# Interface substitutions in a minibinder against a ChrR-like cupin

A valine in the target's acidic C-terminal loop marked the spot where the binder's two contacting helices converged. The target was a ChrR-like cupin domain-containing protein from Pseudomonadota, and the binder was a 94-residue miniprotein. All structures and binding outcomes described here came from computation, and none was measured.

Target sequence: MYREATENHDPGVRGAMLADINKIDWVDLAEGVKFKLLRYCEVTGDWVLYVQLQPGVKFARHKHITPAEFFIIKGVLKFERGQAGAGVYGYEEIGEIHEEAGGDEITEFLYMGHGPVSYLDENDKTLFIGDLAFFKSAWEGEVPENIIDP

Starting binder sequence: SSEDDEEFEEFAQKTVDLLAEISKGEANMVKRMLTKLLKRAREKGVDPDDVREFLETLYELVKEMKEKGGDAQISEEEFLQILRLMQRFVKRFR

Predicted complex (target, then binder):
């Protein structure tokens, strides 16, 4: 049995839960990118975001260390070969490198991460790891502890 | 002291405003992080001169980024530099 999440949202709560995006504030991540942290689990490493992109906003190249899933709520998410509009579910396999962009209108989608994602520079070298810890820190307004000088 | 707190908040906002000229989303994130960081520095009794030095260093870093890039959005590498600077400061009051 899950419980209503009608109070202050706690994305780290254990057990069955509900997250009402209409009652959760946006957090900025980058220019034209904002998110709501719906859920995370420190035991499994899972993290779930509701993401909004302004038109034409691009994500940096990234490589999945673990699989991820998405479901498009509105707008269009464009890939190198294809695109996904509202109602489309996507699965991103281990080892795949992606570079996505929003379409001509605001794009919103559910993103379900099952572990870390490696963000890449122009030489496909890891710049940064996006994972539960990073998004939890960003959500809480905390300085991430896992960023290391080169 | 409350005078130091107001000084630090104003200086942090100056940096956030400058960053917002080239990256509003990142600036909003940095603002939230600085707010909590300064609150914790006060609670842990961090030397106000160390806080001032940190804030000045951060401002100069963002100023350099704007001077080099003009109106272009900051790169992911540049944003990581900002985060690393804040991380190094946070480690001083663990």
């Amino acid at each position: 049995m899950y419980r209503e999440a009608t109070e202050n949202h706690d994305p780290g709560v254990r057990g069955a839960m509900l997250a009402d995006i209409n009652k959760i504030d946006w957090v900025d991540l980058a220019e034209g990118v904002k998110f709501k942290l719906l859920r995370y689990c420190e035991v499994t490493g899972d993290w779930v975001l509701y993401v909004q992109l302004q038109p034409g906003v691009k994500f940096a190249r990234h490589k999945h260390i673990t699989p991820a899933e998405f479901f498009i709520i509105k707008g269009v998410l464009k890939f190198e070969r294809g695109q996904a509009g509202a109602g489309v579910y996507g699965y991103e396999e281990i080892g795949e490198i992606h570079e996505e962009a929003g379409g001509d209108e605001i794009t919103e989608f559910l993103y379900m991460g099952h572990g870390p994602v490696s963000y890449l520079d122009e030489n496909d070298k890891t710049l940064f790891i996006g994972d539960l810890a990073f998004f939890k820190s960003a959500w809480e307004g905390e300085v991430p502890e896992n960023i290391i000088d080169p | 002291s409350s005078e130091d707190d107001e000084e630090f908040e104003e200086f942090a906002q100056k940096t956030v405003d400058l960053l917002a000229e080239i990256s509003k989303g990142e600036a909003n994130m940095v603002k939230r992080m600085l707010t909590k960081l300064l609150k914790r520095a006060r609670e842990k009794g961090v030397d106000p001169d160390d806080v001032r030095e940190f804030l000045e260093t951060l401002y100069e870093l963002v100023k350099e980024m704007k001077e080099k890039g003009g109106d272009a959005q900051i790169s992911e590498e540049e944003f990581l530099q900002i985060l690393r600077l804040m991380q190094r400061f946070v480690k001083r009051f663990r």

In the starting model, binder helix 2 lay against target residues V27 to E31 and A138 to P144. Helix 4 ran from target A60, L127 and F128 to the loop containing that valine, V143. Each candidate was made from, and compared with, the incumbent, meaning the best design at that point.

## Helix 2 and the start of helix 4

Predicted engagement of the target by the M29->E, E77->D candidate waned sharply. Binder M29, in helix 2, had rested on target L29, and binder E77, in helix 4, on target L127. No reliable complex emerged. Placing a carboxylate against leucine was plausibly costly, although the shorter side chain at 77 may have contributed.

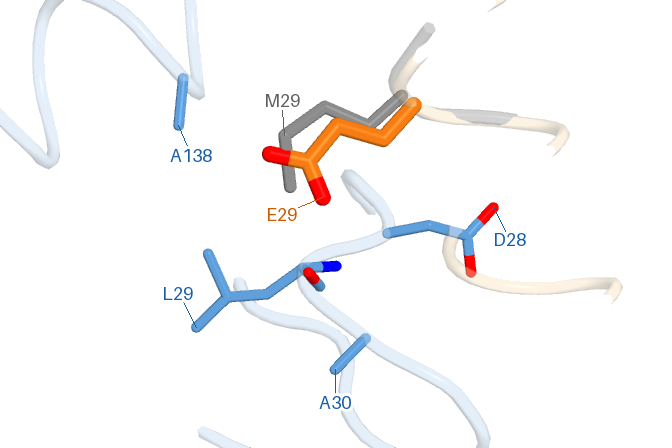
M29->E near target D28, L29, A30 and A138, with the old side chain in gray, the new one in orange and target residues in blue. In every panel, a dashed line is a polar contact in that particular model; the description keeps to bonds found in a majority of the models.

In the E76->F, R88->Y candidate, modelled binding was roughly preserved. Within helix 4, F76 kept the glutamate's contact with target A60 and added Y119, while Y88 hydrogen-bonded to target D149 from a previously unengaged position. The added contacts brought no clear advantage, and the incumbent stayed.

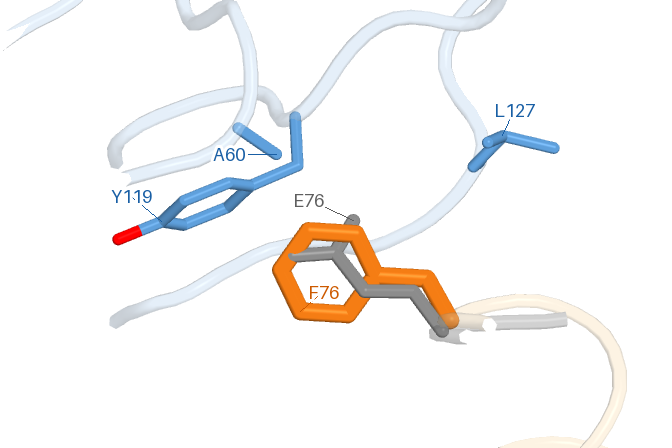
E76->F beside target A60, Y119 and L127.

Grafting E26->R and E76->L onto the incumbent improved its predicted grip, and both were carried forward. Binder E26, in helix 2, had hydrogen-bonded to the backbone of target E31 while lying near its negative charge. R26 bonded instead to the backbone of target L29 and still leaned on A30. Binder L76 exchanged target A60 for Y119. Elsewhere, binder R94 gained a salt bridge to target E145, and binder R84 lost one to D149. Relief of charge repulsion was a likely benefit, but neither substitution was tested alone.

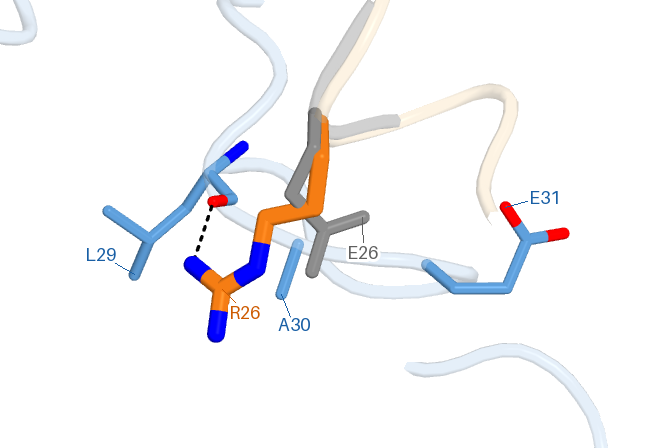
E26->R beside target L29, A30 and E31.

With M33->H and L76->M, computed engagement fell steeply. Binder M33, in helix 2, had nestled against target E142, V143 and P144, and binder L76 against Y119. The candidate could not be placed with confidence. A rigid, polar imidazole may have fitted the loop less well than flexible methionine, though the effect of M76 was unresolved.

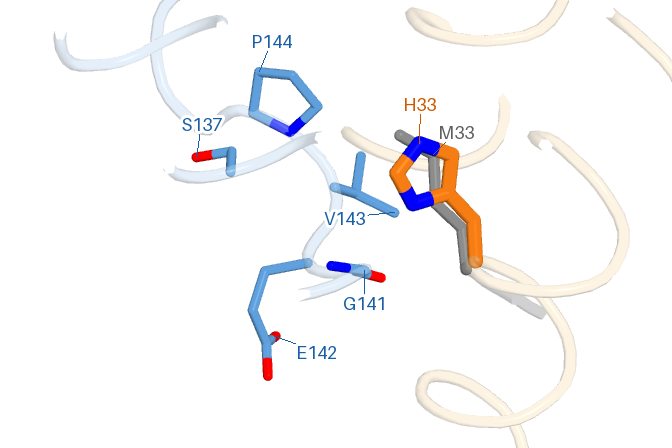
M33->H among target S137 and G141 to P144.

The K24->A, K36->L candidate, altered only in helix 2, showed diminished binding in the model. Position 24 bonded to target E31 through its backbone, and alanine did so too. Binder K36 had formed a salt bridge with target E142 and a hydrogen bond to the E140 backbone, whereas leucine merely lay against E142. Loss of those polar interactions probably outweighed the restored bridge between binder R84 and target D149.

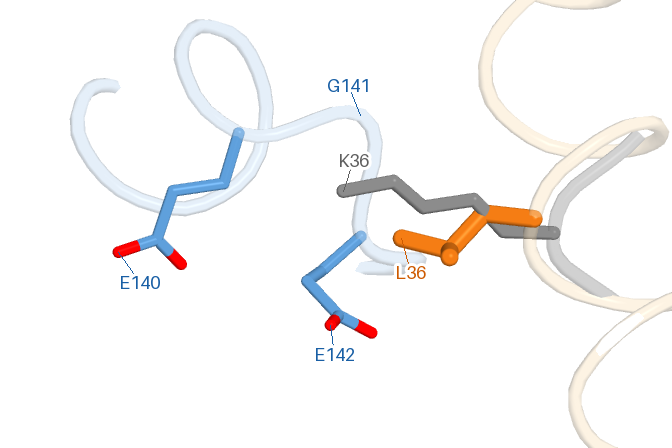
K36->L beside target E140, G141 and E142.

## The C-terminal loop and the strand around target D28

Adding M65->I and Q87->R tightened the predicted hold on the target and produced a new incumbent. Position 65, in helix 3, had no stable target contact before or after. In helix 4, Q87 had hydrogen-bonded to the backbone of target P144 and E145 and touched I147. R87 lay along E145 and I147, bonded to both backbones and formed a salt bridge with D149. Charge complementarity offered the simplest explanation, although an indirect contribution from I65 remained possible.

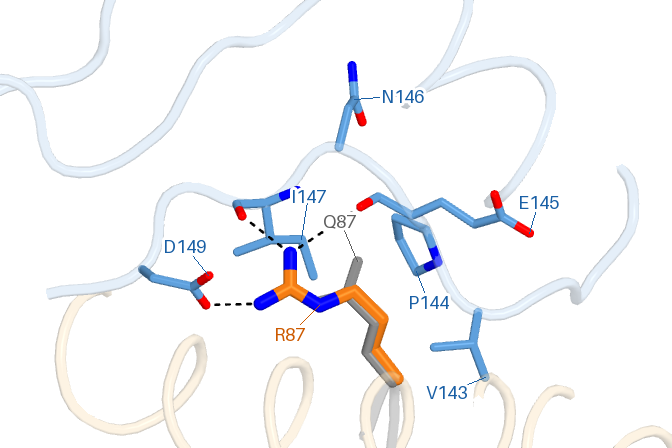
Q87->R with target V143 to I147 and D149.

Expected engagement by the R26->F, R84->F candidate weakened greatly. F26 lost the hydrogen bond to the target L29 backbone and only grazed L29 to E31. In helix 4, R84 had contacted target I147 and P150 and bonded to the I148 backbone; F84 simply rested on D149 and P150. A phenyl ring cannot replace arginine as a hydrogen-bond donor, which may have mattered at either site.

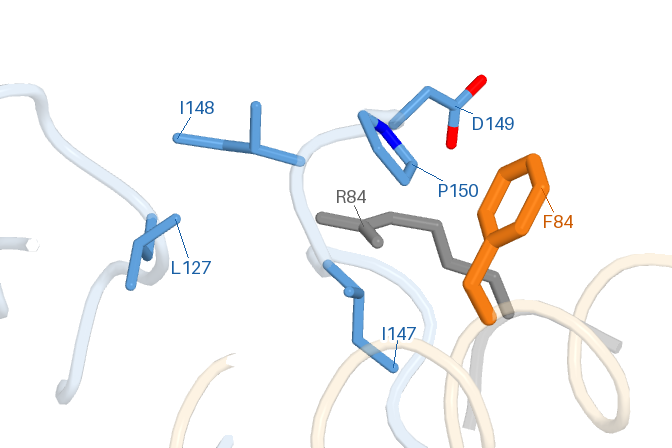
R84->F near target L127 and I147 to P150.

For N28->Y with M86->V, predicted binding was much reduced. Tyrosine in helix 2 lay against target V27 and D28 but lacked asparagine's hydrogen bond to D28. The smaller V86, in helix 4, still reached target V143. Binder M29 lost a contact that the incumbent made with target F134, and binder M33 parted from P144, suggesting a wider disturbance of the fit.

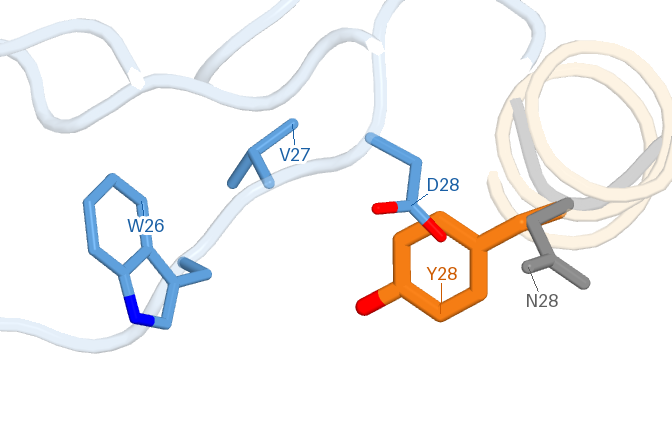
N28->Y beside target W26, V27 and D28.

Introducing M33->Q and R87->Y severely loosened the modelled grip. No trustworthy binding arrangement was found. Glutamine put a polar amide where methionine had met target E142 to P144, and tyrosine removed the charge that had paired with target D149. Either change could have been responsible.

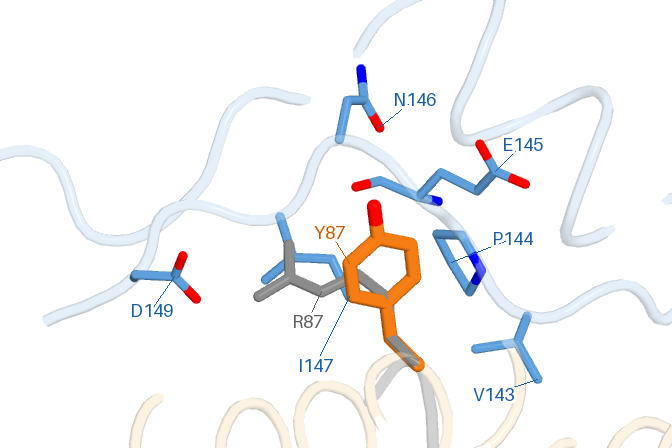
R87->Y, overlaid on the earlier design's pose, with target V143 to I147 and D149.

Computed engagement by the M33->N, L37->V candidate dropped far below the incumbent's. Its position on the target was uncertain. Binder L37, a turn beyond M33 in helix 2, had only brushed target V143, so losing methionine's fuller contact with the loop seemed the likelier cause. This agreed with the histidine and glutamine results, although each had also involved a second substitution.

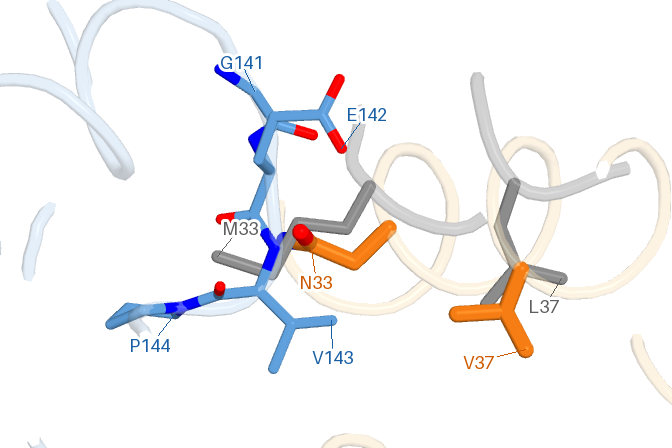
M33->N and L37->V beside target G141 to P144.

Combining K36->E with L83->I greatly diminished predicted binding. E36 replaced a salt bridge to target E142 with an encounter between like charges, and the bond to the E140 backbone disappeared. In helix 4, I83 contacted target P144 where leucine had contacted I147. Binder M29 and M33 also left target F134 and E142, respectively. Repulsion was a reasonable explanation, possibly compounded by isoleucine's different branching.

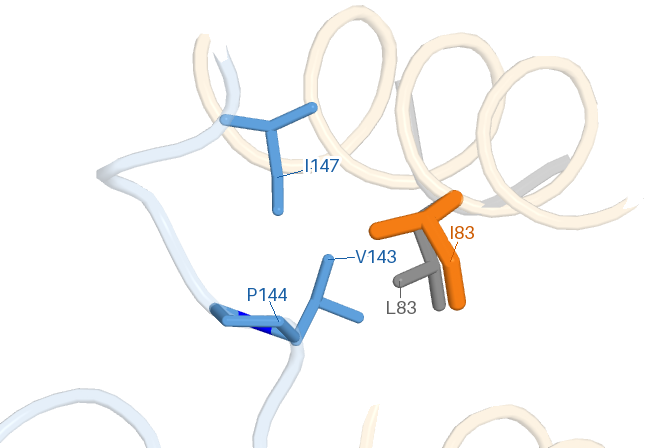
L83->I near target V143, P144 and I147.

Placing R84->M and M86->W in helix 4 left the expected grip far weaker. The complex was too uncertain for new contacts to be assigned. Methionine could not reproduce arginine's side-chain hydrogen bonding at the target I148 backbone, and tryptophan may have been too bulky for the space M86 had occupied beside target V143.

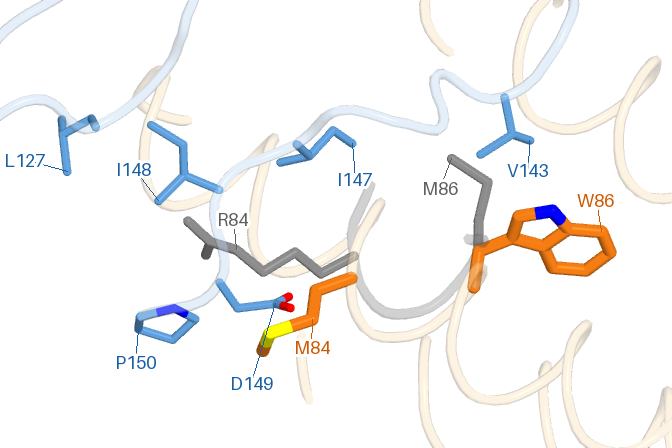
R84->M and M86->W, overlaid on the earlier design's pose, with target L127, V143 and I147 to P150.

## The target helix and neighbouring hydrophobic surface

Modelled engagement by the E77->A, L83->F candidate declined sharply. A77 retained the contact with target L127, and F83 extended from target I147 to F134 and P144. However, binder M29 lost F134, and binder loop residue Q73 lost target E31. The ring may have crowded M29, but that contact had also vanished in other candidates, so the contacts did not settle the cause.

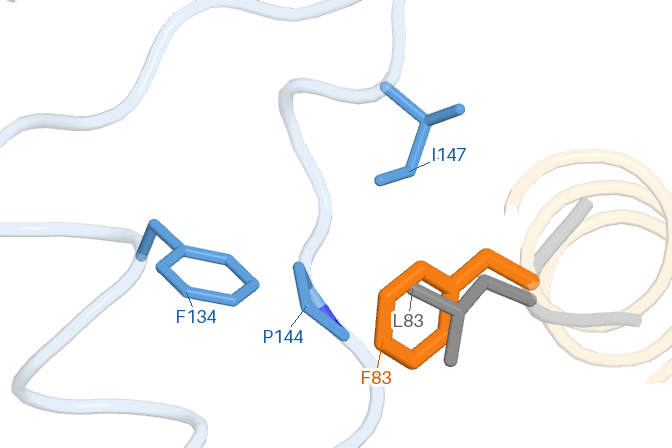
L83->F among target F134, P144 and I147.

In the S23->H, R32->E candidate, predicted binding was severely impaired. No dependable pose was obtained. Binder S23, in a loop, had only skimmed target A30 and E31. By contrast, R32 in helix 2 had lain against target V27 and G141 and hydrogen-bonded to the backbone of A138 and W139. Carbonyls at the end of a helix suit a positively charged donor, so the charge reversal was probably the greater liability.

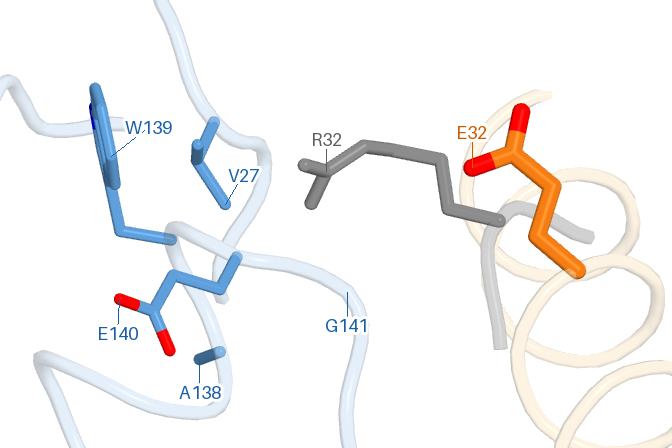
R32->E with target V27 and A138 to G141.

Grafting N28->M and L80->V onto the incumbent loosened its computed grip. M28 stayed against target D28 without the hydrogen bond, as tyrosine had. In helix 4, leucine had spanned target L127 and F128, but the shorter V80 reached only F128. Binder M29 again lost target F134, and a new salt bridge from binder R88 to target D149 apparently did not compensate.

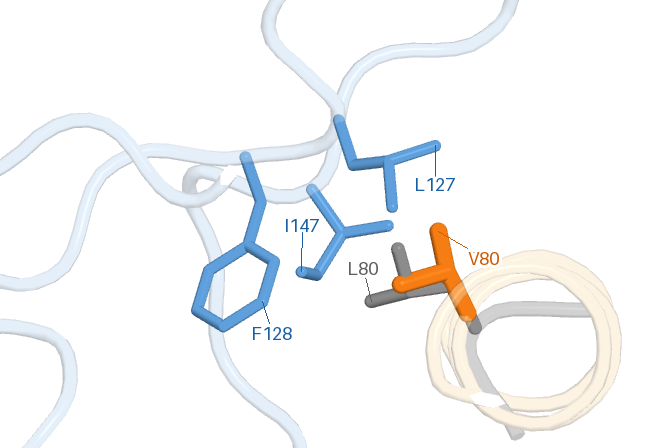
L80->V near target L127, F128 and I147.

## The far end of helix 4

Predicted engagement by the R88->D, K91->R candidate intensified, and both substitutions were kept. Neither original residue had held a stable target contact, and D88 made none. R91 formed a salt bridge with target E145 and a hydrogen bond to its backbone. Binder R87 gave up its own bond to that backbone and its packing against I147, while binder S23 gained a hydrogen bond to target E31. Arginine's reach and multiple donors plausibly helped at 91, although its effect was not separated from that of D88.

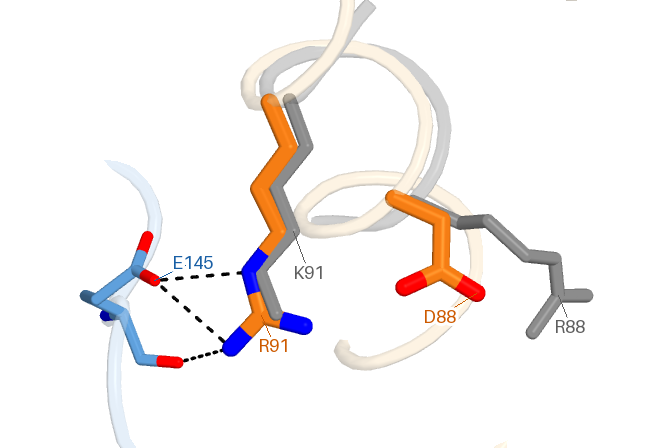
K91->R and R88->D with target E145.

## The whole interface

That candidate was the best overall and was predicted to bind far better than the starting design, with a confidently modelled interface. It carried E26->R, M65->I, E76->L, Q87->R, R88->D and K91->R.

Final binder sequence: SSEDDEEFEEFAQKTVDLLAEISKGRANMVKRMLTKLLKRAREKGVDPDDVREFLETLYELVKEIKEKGGDAQISLEEFLQILRLMRDFVRRFR

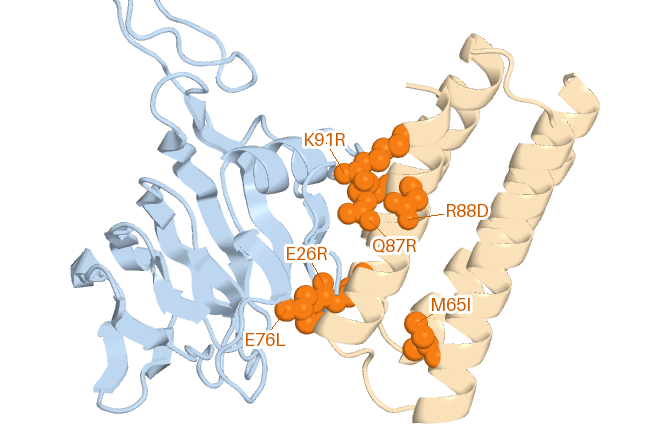
The final complex, with the target in pale blue, the binder in pale orange and side chains that differ from the start as orange spheres.

Because substitutions came in pairs, preferences at individual positions remained inferences. The predictions favored positively charged hydrogen-bond donors along the target's acidic loops and exposed backbone. These were binder R26 at target L29, R32 at A138 and W139, K36 and R40 at E142, R84 and R87 along I147 to D149, and R91 and R94 at E145. They also favored the small amide of binder N28 against target D28. Binder positions 65, 76 and 88 had no stable contacts in the final model, leaving their needs unclear.

Within that polar border, the predictions favored keeping flexible or aliphatic side chains: binder M29 on target L29 and F134, M33 and M86 around V143, L80 across L127 and F128, and L83 on I147. They disfavored candidates with acidic residues at binder positions 29, 32 or 36, polar residues at 33, or lost hydrogen bonds at 26, 28, 36 or 84. Changes of size or branching at 80, 83 and 86 also fared poorly, even when the new side chain touched more of the target.